The target was a bacterial thymidine kinase, the enzyme that phosphorylates thymidine in nucleotide salvage. The site comprised a largely helical surface with adjoining strands and loops.

Target sequence: MAKLIFRYGAMSSSKTANALMVRYNYVEKGKKVVLLKPKCEDRDGAKIIKSRIGLEDPCEFAEDFLEQYKGEHYDCIIVDEVQFLSESVIDSLSDLVDEHNITVICYGLRTDFQNHLFPGAKRLMELADDIEQIKTICWCGERAHFNARILNGQMVTEGEQVQLGGNESYIALCRKHYKERIISDPNT

Starting minibinder, 66 residues: GRSEKLLKFADFMYKEIRKRFPGIPDKDKSYLLLQELDEFVKAHENPTREEVDSFMERVVRKLRAQ

All structures were predicted, and the outcomes were computed from their interfaces rather than measured. Each design was made from, and compared with, the best design up to that point, termed the reference. The starting sequence, the first reference, could not be placed reliably on the target.

## Design 1: position 35

Substitution of Q to E at position 35 was predicted to be neutral. With either the amide or the acid in its second helix, the binder had no dependable placement, so contacts could not be compared. Q35 was retained.

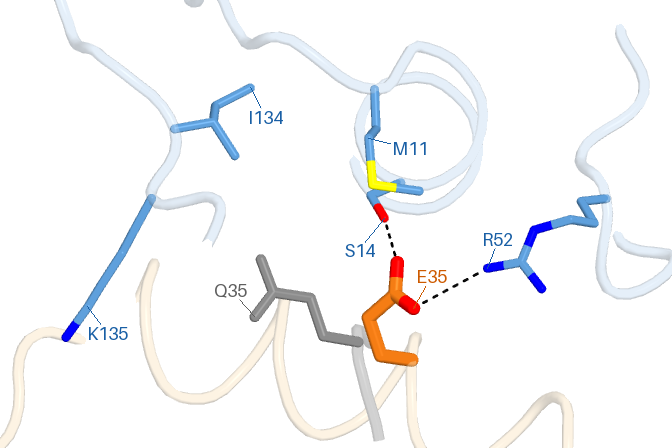
Q (gray) to E (orange) at binder position 35, with target residues including S14, R52 and K135 in blue. Here and below, any dashes link polar atoms that lie close in one sampled model; the text goes by what most predictions agree on, which may be fewer bonds.

## Design 2: position 11

D to Y at position 11, in the first helix, made no appreciable difference to the prediction. The binding mode remained uncertain with an aromatic ring in place of the acid, and the starting sequence stayed the reference.

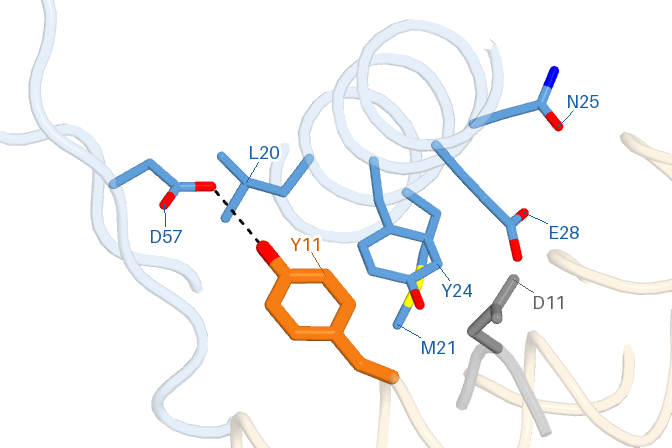
D to Y at position 11, with target M21, Y24, N25 and E28.

## Design 3: position 7

L to F at position 7 produced a large predicted gain. The binder now adopted a well-defined pose, with F7 in the first helix resting against target L20, M21, Y24, L55 and D57. The broad ring probably filled this mostly hydrophobic patch more completely than leucine could. This design became the reference.

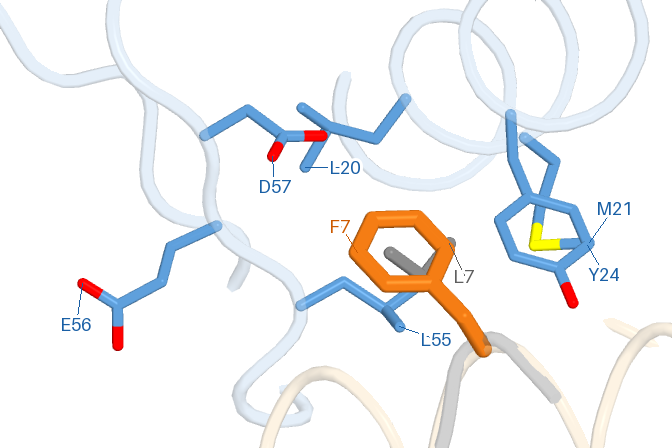
L to F at position 7, with target L20, M21, Y24, L55 and D57.

## Design 4: positions 10 and 27

A to V at position 10, together with K to L at position 27, came out ahead in the prediction. In the first helix, V10 met target M21 as alanine had, but offered more nonpolar surface. In the second, K27 had lain against target E132, which L27 only grazed.

Elsewhere, binder D38 gained a salt bridge to target R52, while binder Y31 and L34 lost contact with target E132 and M21, respectively. This comparison could not apportion the gain between the substitutions, and both were carried forward.

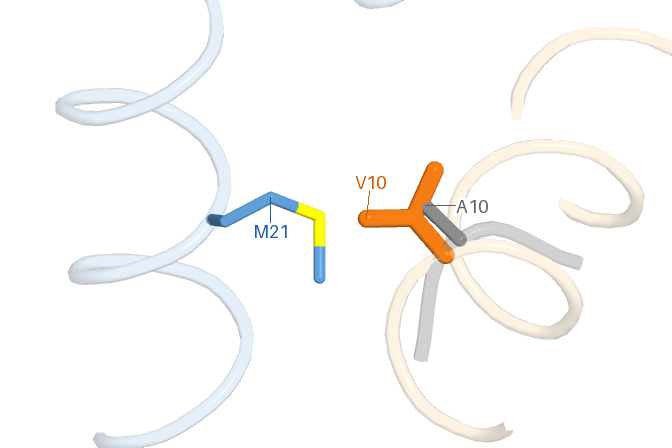
A to V at position 10, with target M21.

## Design 5: position 38

D to T at position 38 was predicted to be strongly deleterious. The salt bridge from the second helix to target R52 gave way to simple contact with target I53. Binder Q35 lost its hydrogen bond to the target K135 backbone, and binder V41 parted from I53.

New contacts, including a salt bridge between binder D28 and target R7, suggested that the binder had shifted once uncharged threonine replaced the acid anchoring it to R52. D38 was kept.

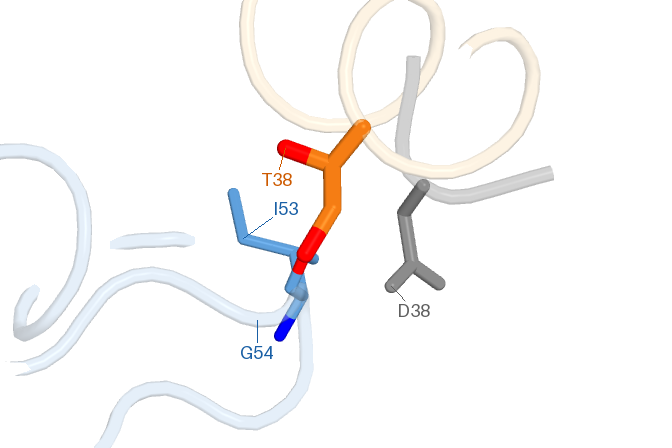
D to T at position 38, with target I53 and G54 and the old binder overlaid on the new pose.

## Design 6: position 7

F to I at position 7 was inferior by the score. Isoleucine still reached target M21, Y24 and L55, but not L20 or D57, and a new hydrogen bond from binder S30 to target N18 did not compensate. A smaller, branched side chain apparently covered too little of the patch, and F7 remained.

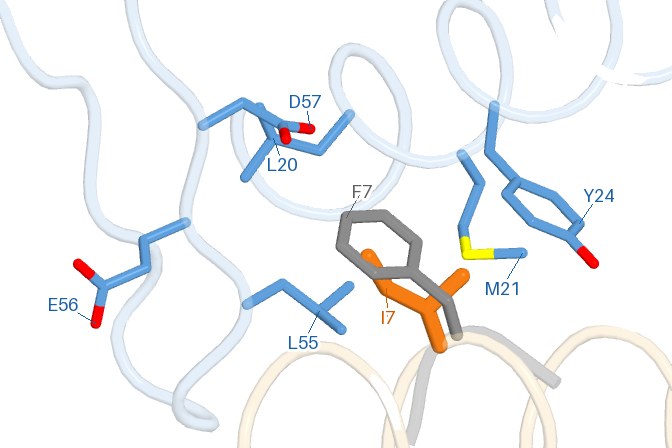
F to I at position 7, with target L20, M21, Y24, L55 and D57.

## Design 7: position 6

L to Y at position 6 incurred a large predicted loss. L6, in the first helix, had nestled against target I53, G54 and L55, whereas the variant could not be positioned with confidence. The bulky, polar-tipped ring may have fitted poorly there, although no reliable contacts were available to confirm this. The reference was unchanged.

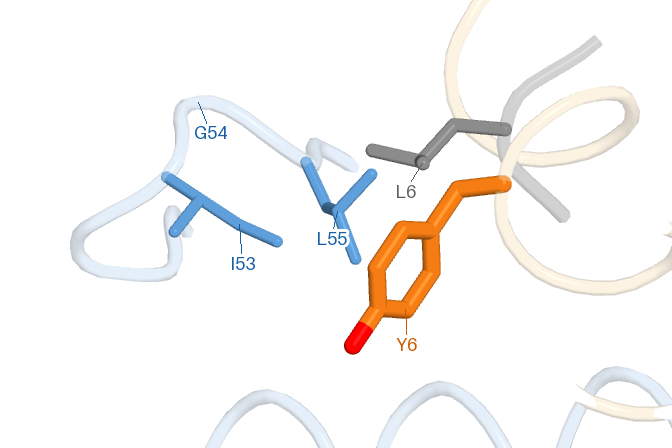
L to Y at position 6, with target I53, G54 and L55.

## Design 8: positions 7 and 27

F to L at position 7, combined with L to K at position 27, came out far behind in the prediction. L7 retained only target Y24 and L55 from the patch covered by phenylalanine. K27 formed a salt bridge with target E132, and binder S30 and L34 gained contacts with target N18 and M21, respectively.

Designs 3 and 6 pointed to removal of the ring as a likely cause, though the two effects were not separated here. Neither reversion was kept.

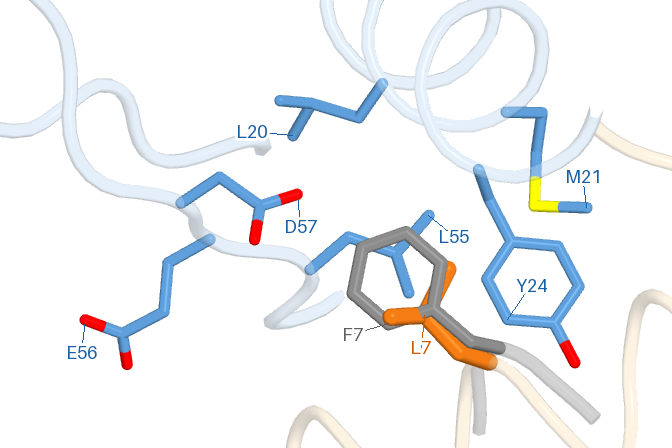
F to L at position 7, with target L20, M21, Y24, L55 and D57.

## Design 9: position 37

L to G at position 37 was expected to hurt severely. L37 had leaned on target I53, and without it the binder's placement became uncertain. Glycine removes the hydrophobic side chain and also tends to destabilize helices, so either effect could have contributed in the second helix. L37 was retained.

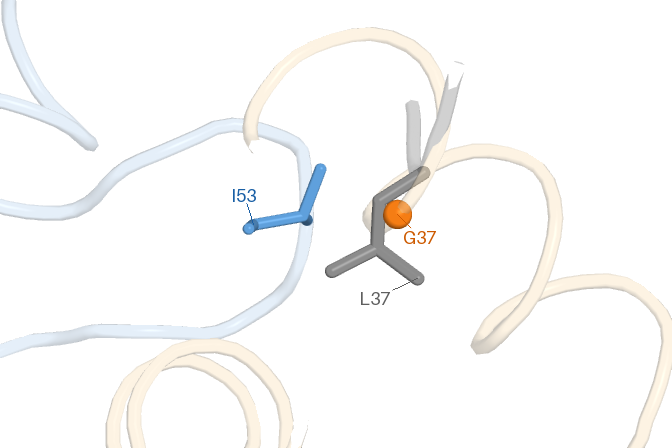
L to G at position 37, with target I53 and the variant overlaid on the earlier design's pose.

## Design 10: position 11

D to Y at position 11, now applied to design 4, was predicted to be deleterious. D11 had touched target Y24 while lying near the like-charged E28. Tyrosine removed that pairing, contacted target M21 and Y24, and hydrogen-bonded to N25. Binder D28 gained contacts with target R7 and V22, while binder L34 lost target A17.

These mostly favorable-looking changes did not explain the loss, and D11 stayed. The same substitution had been neutral in design 2, perhaps because there was then no defined interface to disturb.

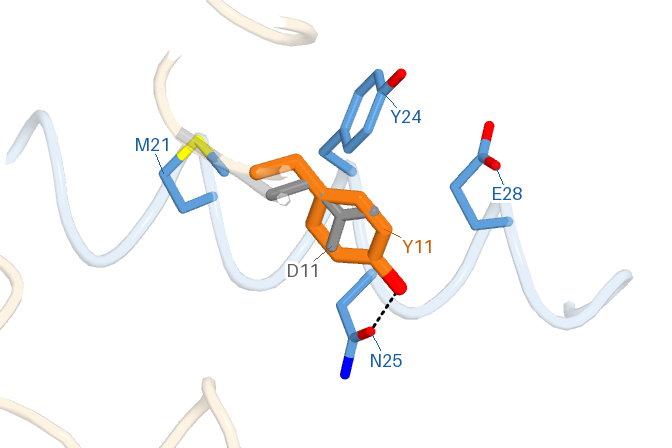
D to Y at position 11, with target M21, Y24, N25 and E28.

## Design 11: positions 4 and 31

E to I at position 4 and Y to K at position 31 together gave a large predicted loss. The complex was no longer reliably defined. E4, in the first helix, had only brushed target Y24, whereas Y31, in the second, had sat against target N18 and I134. Loss of the tyrosine was therefore the more plausible cause, but it was not tested alone. Both substitutions were discarded.

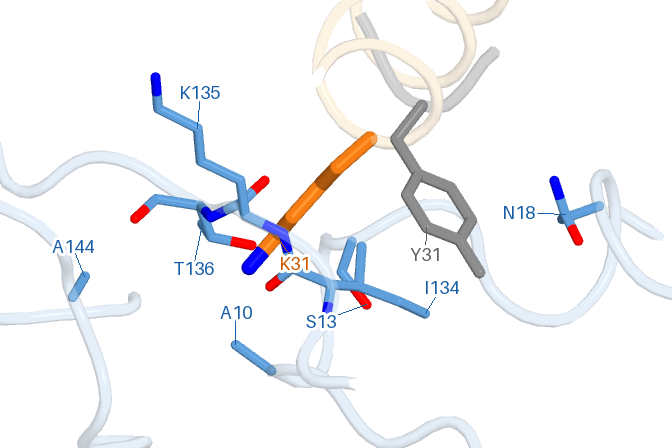
Y to K at position 31, with target residues including N18, I134 and K135.

## Design 12: position 10

V to A at position 10 came out behind in the prediction. Alanine still touched target M21, now also contacted by binder L34, but binder L6 and V41 both lost target I53. Valine's bulk may thus have helped seat both helices. This single reversion supported a contribution from V10 to the gain in design 4, which remained the reference.

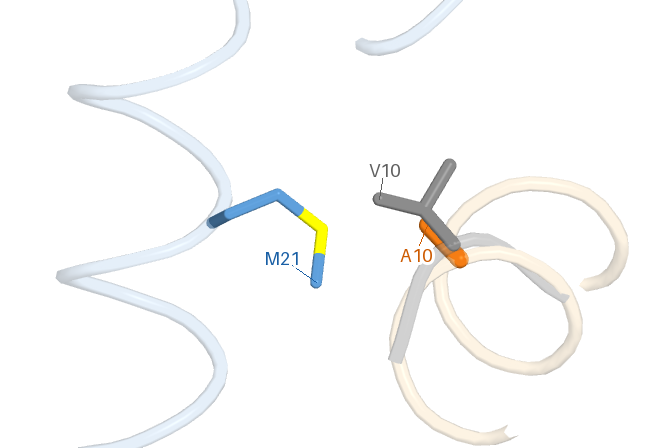
V to A at position 10, with target M21.

## Design 13: position 30

S to E at position 30 was predicted to be beneficial. Serine, in the second helix, had scarcely reached target N18, whereas the longer glutamate hydrogen-bonded to it. Binder Y14 also gained a hydrogen bond to N18, and binder Y31 extended onto target S14 and K15. Better pairing around the N18 amide presumably outweighed the lost bond from binder Q35 to the target K135 backbone. This design became the reference.

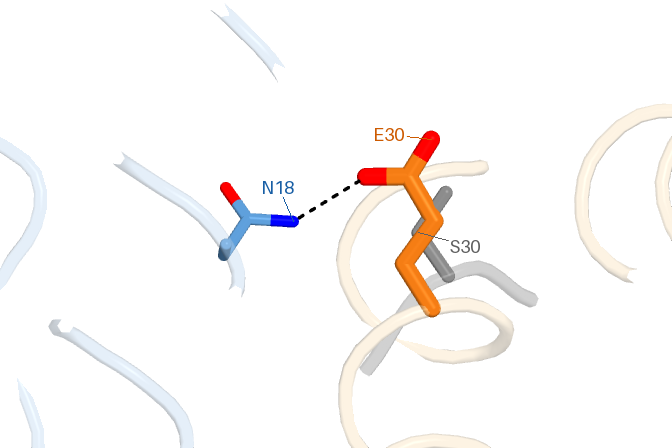
S to E at position 30, with target N18.

## Design 14: position 34

L to K at position 34 was far inferior by the score. Leucine, in the second helix, had covered target S14, A17 and N18. Lysine kept only S14 and brought a positive charge near target R52. Despite some new contacts elsewhere, the bond from binder Y14 to N18 was lost, as was the contact of binder L6 with target I53. Poorer packing and charge repulsion were both likely contributors, and L34 was kept.

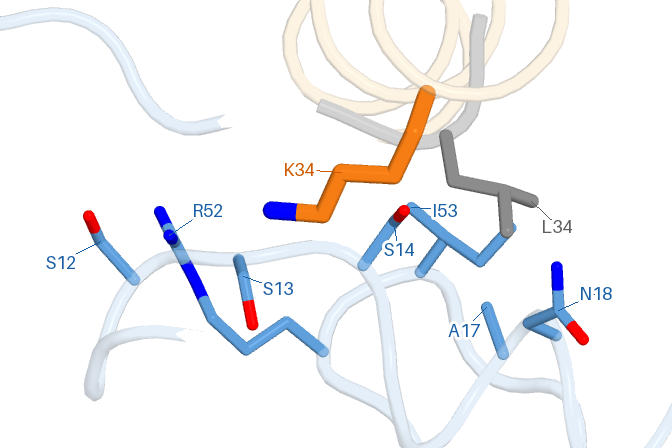
L to K at position 34, with target S14, A17, N18 and R52.

## Design 15: position 7

F to Y at position 7 was predicted to be neutral. The ring still lay against target L20, M21, Y24 and L55, and tyrosine added hydrogen bonds to target D57 and the E56 backbone. Binder D38 also gained one to target S13. The new bonds may only have repaid the cost of stripping water from the polar groups. F7 was retained.

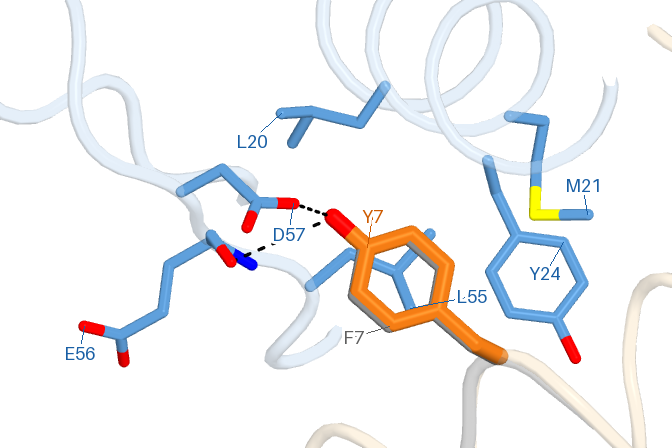
F to Y at position 7, with target L20, M21, Y24, L55, E56 and D57.

## Final design and target preferences

Design 13 was the best overall, with a confidently modelled interface and a large predicted gain over the start. It carried the substituted residues F7, V10, L27 and E30.

Final sequence: GRSEKLFKFVDFMYKEIRKRFPGIPDLDKEYLLLQELDEFVKAHENPTREEVDSFMERVVRKLRAQ

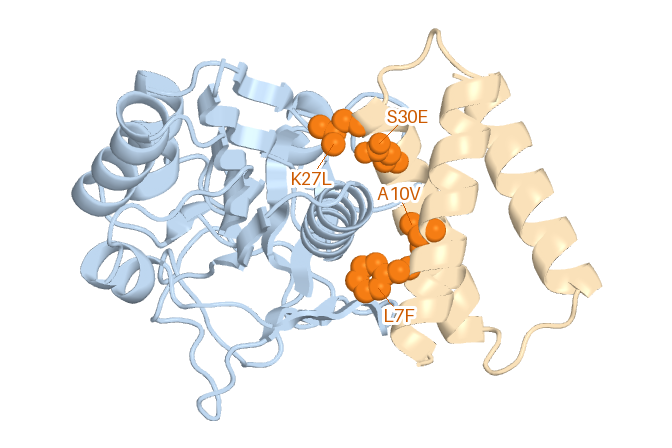
The final complex, with the target pale blue, the binder pale orange and side chains that differ from the start as orange spheres.

In the binder's first helix, the predictions favored an aromatic ring at position 7 against target L20, M21, Y24 and L55, with phenylalanine and tyrosine about equal. They preferred valine to alanine at position 10, beside target M21, and leucine to tyrosine at position 6, along target I53 to L55.

In the second helix, they favored a long hydrogen-bonding side chain, glutamate, at position 30 for target N18, and an acid at position 38 for target R52. Leucines suited position 34, over target A17, and position 37, against target I53. Binder Y31 appeared important, but neither its role nor that of L27 was isolated.

The predictions disfavored leucine or isoleucine at binder position 7, tyrosine at 6 or 11, lysine at 34, glycine at 37 and threonine at 38. Extra hydrogen bonds or salt bridges did not by themselves ensure a predicted gain, particularly where hydrophobic packing was lost.